# Side-chain changes in a minibinder against an acid protease

Acid protease target: MLSLKKFLKKKKYIRVPLVFTATNHFEVVAKINGISGRFILDTGASNTCIGMDKIEFFKLISKESEVKAAGAGATNMETLISTKNFIKIGKWSKPKQKIVLFDLNHVNEALTTHNALPVDGIIGADILKKSKAIIDYKNSFVYLKQKGSK

Starting minibinder: QRNADQYFAFLIKGELEEVSRDERRGRVTYRAEFLAIDMDTGERRTVDAVFTPPDDVNKYEYGRQYVRRILAAQ

Backbone model:
């Protein structure tokens, strides 16, 4: 009988461990431009983001502004993005990754108030879809498929 | 129009309370208290949510995404 691990290994999936935190989130270690960080794995986030205070830390490449279309907001806040970044999660990697820059201070404050550690960013659906990710919630793993692997 | 990306939510106290069960369908309805953060403004909101996750999804993940969606729809 084939286990999930064995089955997905035959399909050339890369298995990456997750950490389940006190706030009932999964975290994963990833490298951006060679620099390690801790990221929330969030299936409900459309874009992968990094804290705005981490631009120099992760050696982010090229910055652009993207204006959010705020439906009812009192202000139209610009969202900064960085392109041409290299991201690595375990042995899975992707060049030319778009990263949204976001103020994560409020999120990190809430996490620390509830006995969790601050995070450097959030890995979202953009990466999860591109990698055809399969999340094993029971065993705390994510499986990622490398694009173009043969 | 709002989208769920505007909110970040997590479970306060780490537990879901079972409040009903549909034995025929094998579905469980939970109640839990979440803290939601508006990521644009930093405003924090406590949400007492009641939800019934599908069998094939993680109930904690479903609850967080449910809370984000209902806040975005307001």
């Amino acid at each position: 009988m084939l286990s999930l691990k064995k089955f997905l290994k035959k399909k050339k999936y890369i298995r990456v461990p997750l950490v389940f935190t006190a706030t009932n989130h999964f975290e994963v270690v990833a490298k951006i431009n060679g620099i390690s960080g801790r990221f929330i794995l969030d299936t409900g986030a459309s874009n992968t983001c990094i804290g705005m205070d981490k631009i120099e830390f992760f050696k982010l490449i090229s910055k652009e502004s993207e204006v959010k279309a705020a439906g009812a907001g009192a202000t139209n806040m610009e969202t900064l993005i960085s392109t041409k970044n290299f991201i690595k999660i375990g042995k899975w990697s992707k060049p030319k990754q778009k990263i949204v820059l976001f103020d994560l201070n409020h999120v990190n404050e809430a996490l620390t108030t509830h006995n969790a550690l601050p995070v450097d960013g959030i890995i979202g659906a953009d990466i999860l879809k591109k990698s055809k990710a399969i999340i094993d919630y029971k065993n705390s793993f994510v499986y990622l498929k490398q694009k173009g692997s043969k | 129009q709002r989208n769920a990306d505007q909110y970040f939510a997590f479970l306060i106290k780490g537990e879901l309370e079972e409040v009903s069960r549909d034995e025929r369908r094998g579905r469980v309805t939970y109640r839990a208290e979440f803290l939601a953060i508006d990521m644009d403004t930093g405003e924090r909101r406590t949400v007492d949510a009641v939800f019934t996750p599908p069998d094939d999804v993680n109930k904690y993940e479903y609850g967080r995404q449910y809370v984000r969606r209902i806040l975005a729809a307001q």

All structures and binding changes here were predicted by computer, not measured.

## F10E

In the prediction, the F10E change seemed to hurt badly. The binder's Phe10, on its first strand, had rested against the target's Thr23, His25, Ala110 and His114. With glutamate there, no reliable complex emerged, perhaps because a small carboxylate could not replace a ring in that partly nonpolar pocket.

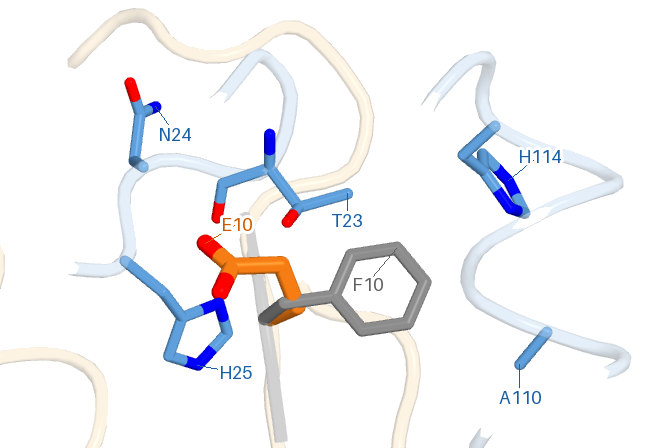
F10E overlaid on the earlier pose near target Thr23, His25, Ala110 and His114, with the old side chain gray, the new one orange and target residues blue. Throughout, dashed lines are the polar contacts of just the one model drawn; the text counts only contacts that most of the models share.

## D40L

Introducing D40L greatly increased predicted affinity. The binder's loop residue Asp40 had formed a salt bridge with target Lys68, whereas leucine lay against target Met77 and Phe102. Covering that greasy patch was probably worth more than the ion pair. Elsewhere, binder Glu61 gained a hydrogen bond to target Tyr137, and binder Gly14 lost its backbone bond to target Asn24. This mutant became the running best.

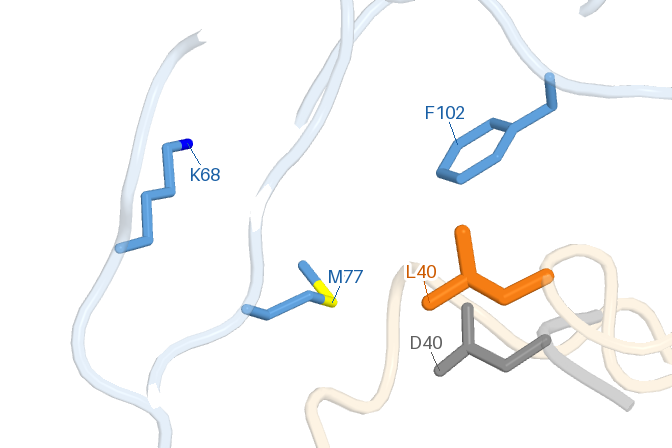
D40L with target Lys68, Met77 and Phe102.

## R68A

Carrying R68A, the binder formed a weaker modelled interaction than the running best, so arginine stayed. From the binder's helix, Arg68 had made a salt bridge with target Asp42 and a hydrogen bond to the backbone of target Gly44. Alanine, short and uncharged, could supply neither.

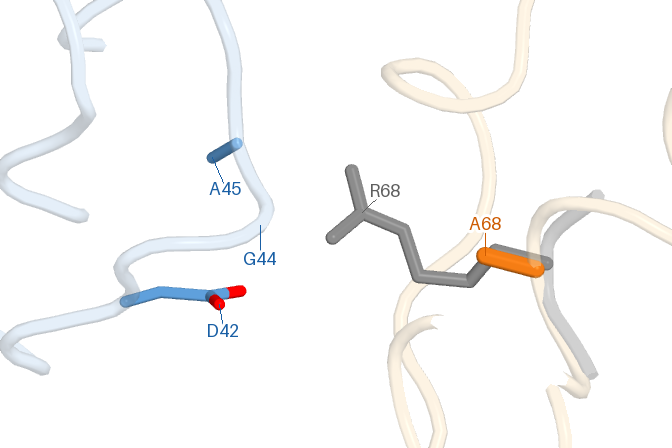
R68A with target Asp42, Gly44 and Ala45.

## F8Q, F10Y, L11K and M39S

The mutant with F8Q, F10Y, L11K and M39S had far lower predicted affinity and could not be placed reliably. Binder Phe8 had nestled among target His25, Ile40, Val107, Leu111 and Ile122, and binder Met39 had touched target Phe102 and Val107. Polar replacements plausibly suited these surfaces poorly, but their effects could not be separated from those at positions 10 and 11.

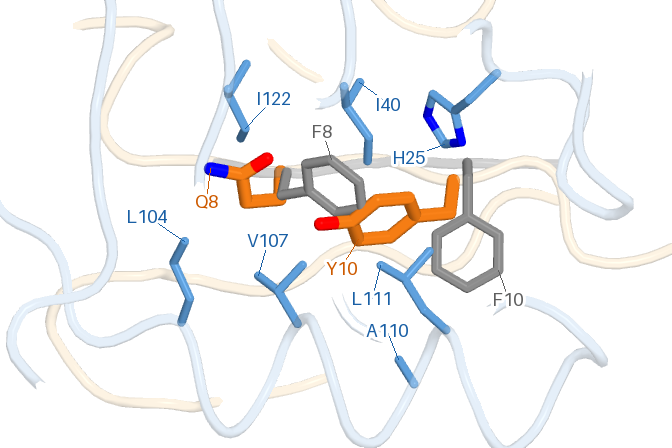
F8Q and F10Y overlaid on the earlier pose, with target His25, Ile40, Val107 and Leu111.

## F8R, F10Q, I12T and E15W

For F8R, F10Q, I12T and E15W together, expected binding was far weaker than the running best's, again without a trustworthy complex. Binder Ile12 had only grazed target His114, and binder Glu15 had no lasting partner. Trading both phenylalanines for charged or polar side chains was therefore the likelier cause.

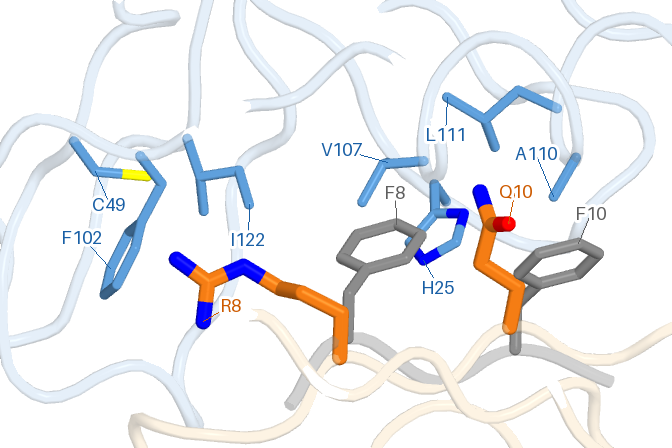
F8R and F10Q overlaid on the earlier pose, with target His25, Val107, Leu111 and Ile122.

## F10R, E15D, Y60L and R64D

Together, F10R, E15D, Y60L and R64D seemed to hurt computed binding, and were dropped. The binder's new Arg10 still touched target His25 and reached target Asp42 for a salt bridge, but left the rest of the ring's pocket. Binder Phe8 also slipped off target His25, Leu111 and Ile122.

In the binder's helix, Leu60 kept the contact with target Asn24, while Asp64 lost arginine's hold on Asn24 and His25. New contacts from binder Leu11 and Ile12 apparently did not make up for these losses.

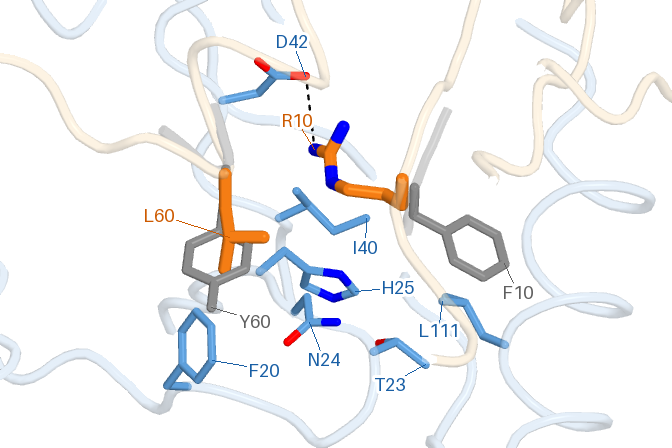
F10R and Y60L with target Asn24, His25 and Asp42.

## I37T

Introducing I37T sharply decreased predicted affinity, so it was not kept. On the binder's third strand, Ile37 had leaned against His106, Val107 and Ala110 of a target helix. The smaller, polar threonine no longer reached Ala110, binder Leu40 lost target Phe102, and binder Glu61 sat near the like-charged target Asp42. Isoleucine may have been bracing a wider hydrophobic patch.

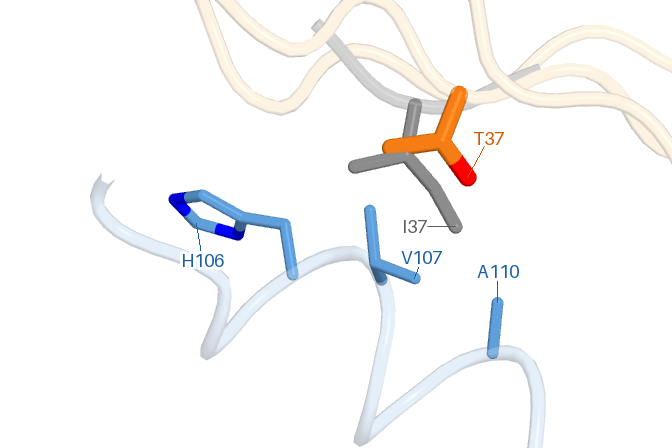
I37T with target His106, Val107 and Ala110.

## K13L, L40D, R45Q and D55T

Carrying K13L, L40D, R45Q and D55T, the binder was predicted to bind more weakly than the running best. Of these positions, only 40 engaged the target, and the restored aspartate left target Met77 and Phe102 for Thr75. Binder Glu61 also lost target Tyr137 and approached target Asp42. The result fitted the earlier preference for leucine, which stayed.

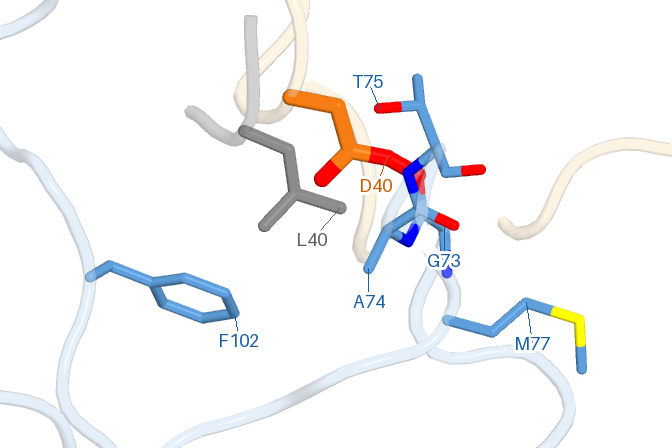
L40D with target Thr75, Met77 and Phe102.

## I12V

The I12V mutant had lower predicted affinity than the running best and was discarded. Either side chain in this binder loop merely brushed target His114, so local contacts did not explain the drop. The effect may have been indirect, since binder Glu61 lost its hydrogen bond to target Tyr137 and again neared target Asp42.

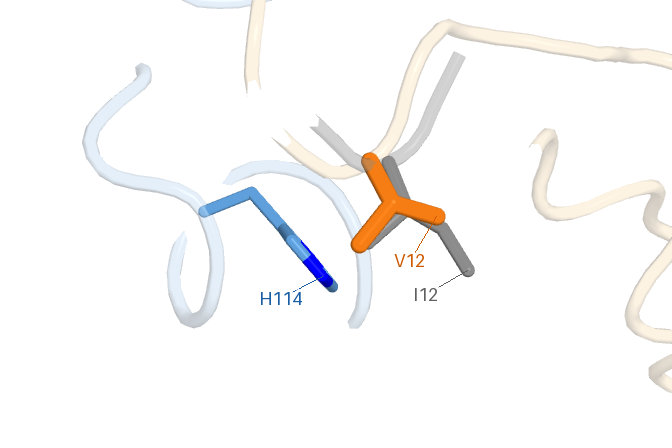
I12V with target His114.

## Q6Y, M39L, N58D and E61Q

With Q6Y, M39L, N58D and E61Q, expected binding was stronger, making this the new running best. Binder Gln6 had lacked a stable partner, but tyrosine spread over target Met77, Thr79 and Phe102. Binder Leu39 kept target Phe102 while giving up Val107, and binder Asp58 touched target Tyr137 as asparagine had.

Binder Gln61 let go of Tyr137 but hydrogen-bonded to target Asp42 and Thr43; an amide can donate a bond to a carboxylate that would repel glutamate. Both the added ring and the removed charge were plausible contributors, though neither was tested alone.

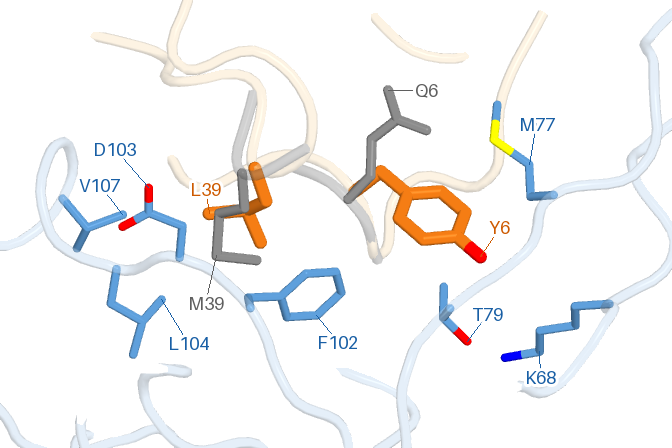
Q6Y and M39L with target Met77, Thr79, Phe102 and Val107.

## L11F

The L11F change seemed to hurt modelled binding and was left behind. Leu11, on the binder's first strand, had only skimmed target Asn24, and phenylalanine added just a faint touch on target Thr23. Binder Gly14 regained its backbone bond to Asn24, so the contacts offered no clear reason for the loss.

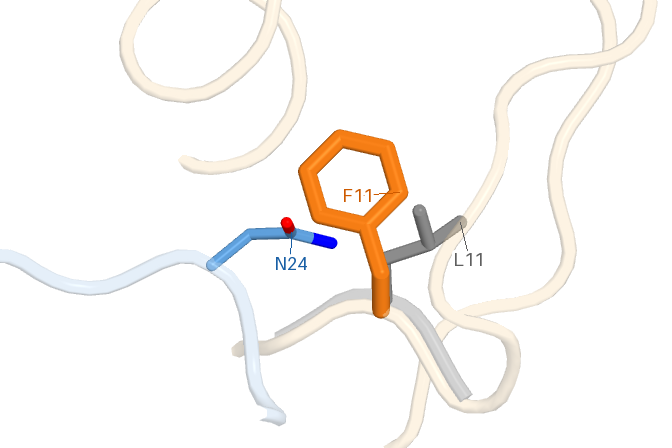
L11F with target Asn24.

## V19L

Introducing V19L left predicted affinity about unchanged, and valine stayed. Neither side chain at this position on the binder's second strand made lasting contact with the target.

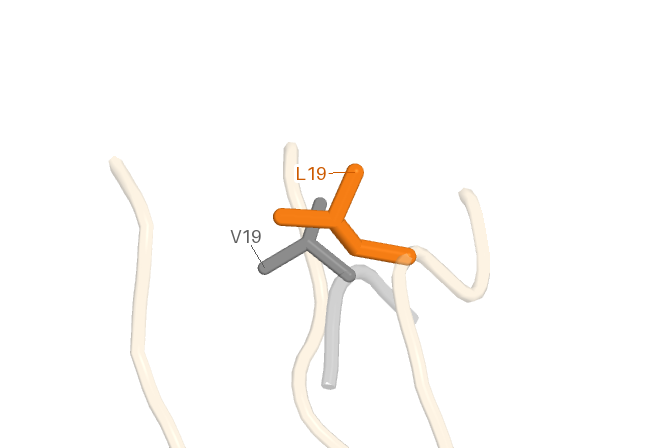
V19L, with no target residue near enough to draw.

## F8T, F10D, L35I and R68S

Carrying F8T, F10D, L35I and R68S, the binder had a far weaker predicted interaction and no dependable placement. These changes removed both first-strand rings and the arginine paired with target Asp42, while binder Leu35 had been only marginally near target Ala110 and His114. With so much removed at once, no single change could be blamed.

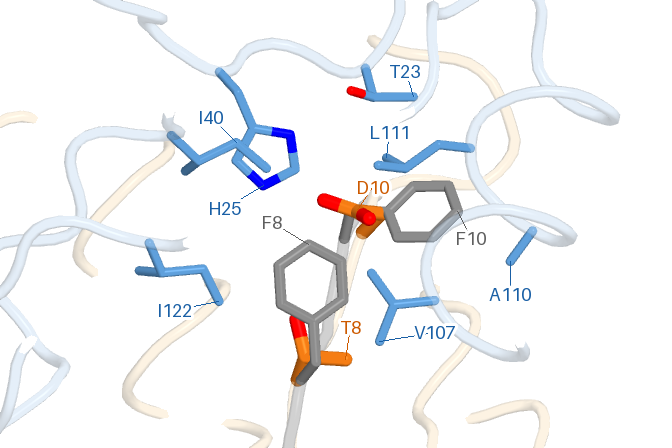
F8T and F10D overlaid on the earlier pose, with target Thr23, His25, Ile40 and Leu111.

## Y62F

The Y62F mutant had computed affinity similar to the running best's and was not adopted. This position in the binder's helix did not engage the target with or without the hydroxyl.

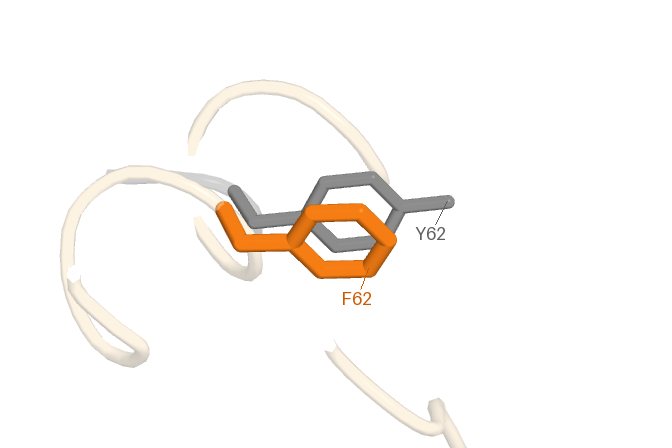
Y62F, with no target residue within drawing range.

## L11A

For L11A, expected binding was stronger, and it became the running best. Alanine gave up leucine's faint contact with target Asn24, but binder Gly14 regained its backbone bond to that residue and binder Tyr60 reached target Phe20. The Gly14 bond had also returned with L11F, so it could not be the whole explanation. Less bulk here may have let the neighbors settle closer.

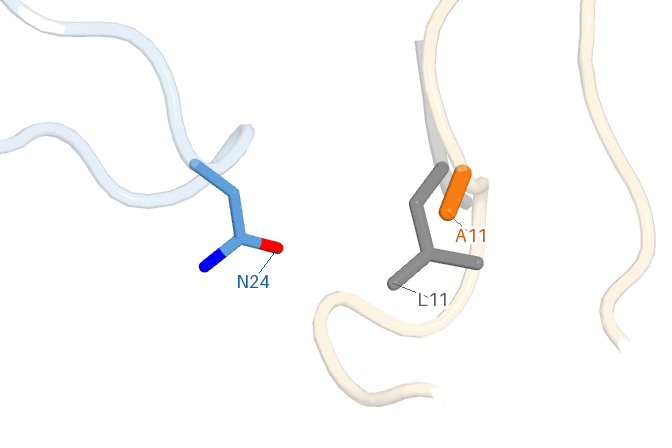
L11A with target Asn24.

## D5S, F10L, L40M and Q61E

The combination of D5S, F10L, L40M and Q61E seemed to hurt the prediction severely, leaving no credible complex. Binder Asp5 had hydrogen-bonded to the side chain and backbone of target Ser46, and binder Gln61 to target Asp42. Binder Leu40 by then only grazed target Met77 and Phe102. Losing the Phe10 ring and restoring a negative charge at 61 were both suspects, but neither was isolated.

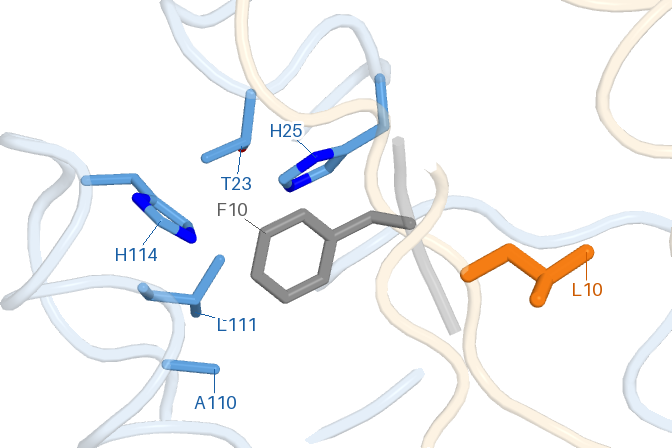
F10L with target Thr23, His25, Ala110 and His114.

## F10A

Introducing F10A greatly decreased predicted affinity, and the binder could no longer be placed with confidence. A methyl group could not span target Thr23, His25, Ala110 and His114. Since alanine added no charge, this suggested that losing the ring was damaging in itself.

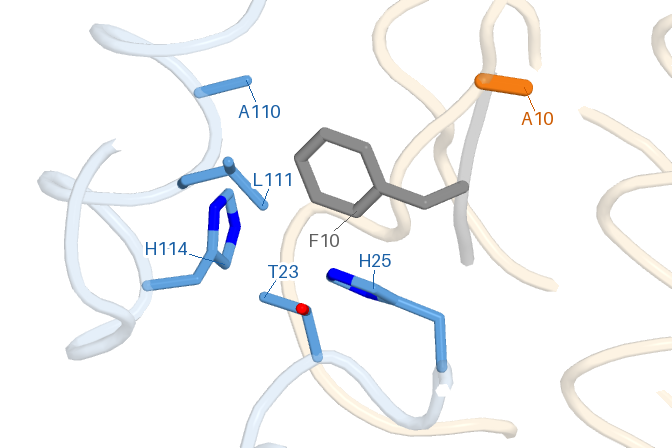
F10A with target Thr23, His25, Ala110 and His114.

## The resulting design and the target's preferences

The best design overall carried Q6Y, L11A, M39L, D40L, N58D and E61Q, and was predicted to bind far better than the start.

Final sequence: QRNADYYFAFAIKGELEEVSRDERRGRVTYRAEFLAIDLLTGERRTVDAVFTPPDDVDKYQYGRQYVRRILAAQ

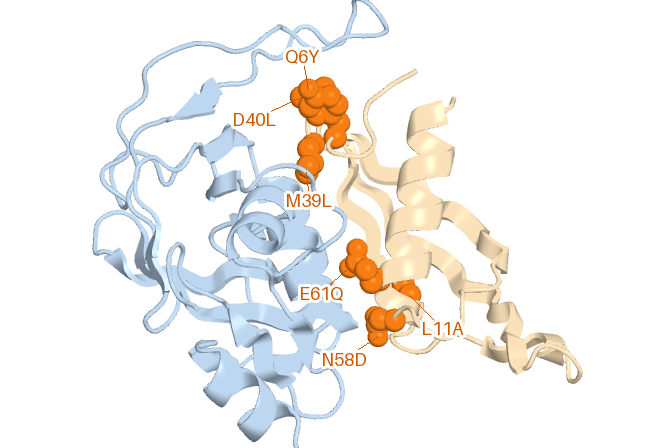
The whole final complex, with the target pale blue, the binder pale orange and side chains that differ from the start as orange spheres.

The predictions favored a hydrophobic center. Binder Phe10 belonged between target Thr23, His25, Ala110 and His114, with binder Phe8 beside it against target Ile40, Val107, Leu111 and Ile122, although position 8 was never changed alone. Binder Ile37 suited the target helix at His106 and Val107. Nonpolar side chains suited the patch around target Phe102, where leucine beat aspartate at binder position 40 and where binder Tyr6 and Leu39 ended up.

Around target Asp42, the predictions favored a positive charge from binder Arg68 and, less certainly, a neutral amide at binder position 61. Binder Asp5 held target Ser46, while binder Gly14, Tyr60 and Arg64 gathered around target Asn24. Position 11 did best with a small side chain, and conservative swaps at 19 and 62 made little difference.

The changes to avoid, going by these predictions, were replacing binder Phe10, putting a smaller polar residue at 37, trimming Ile12 or Arg68, adding bulk at 11 and, probably, placing an acidic side chain near target Asp42.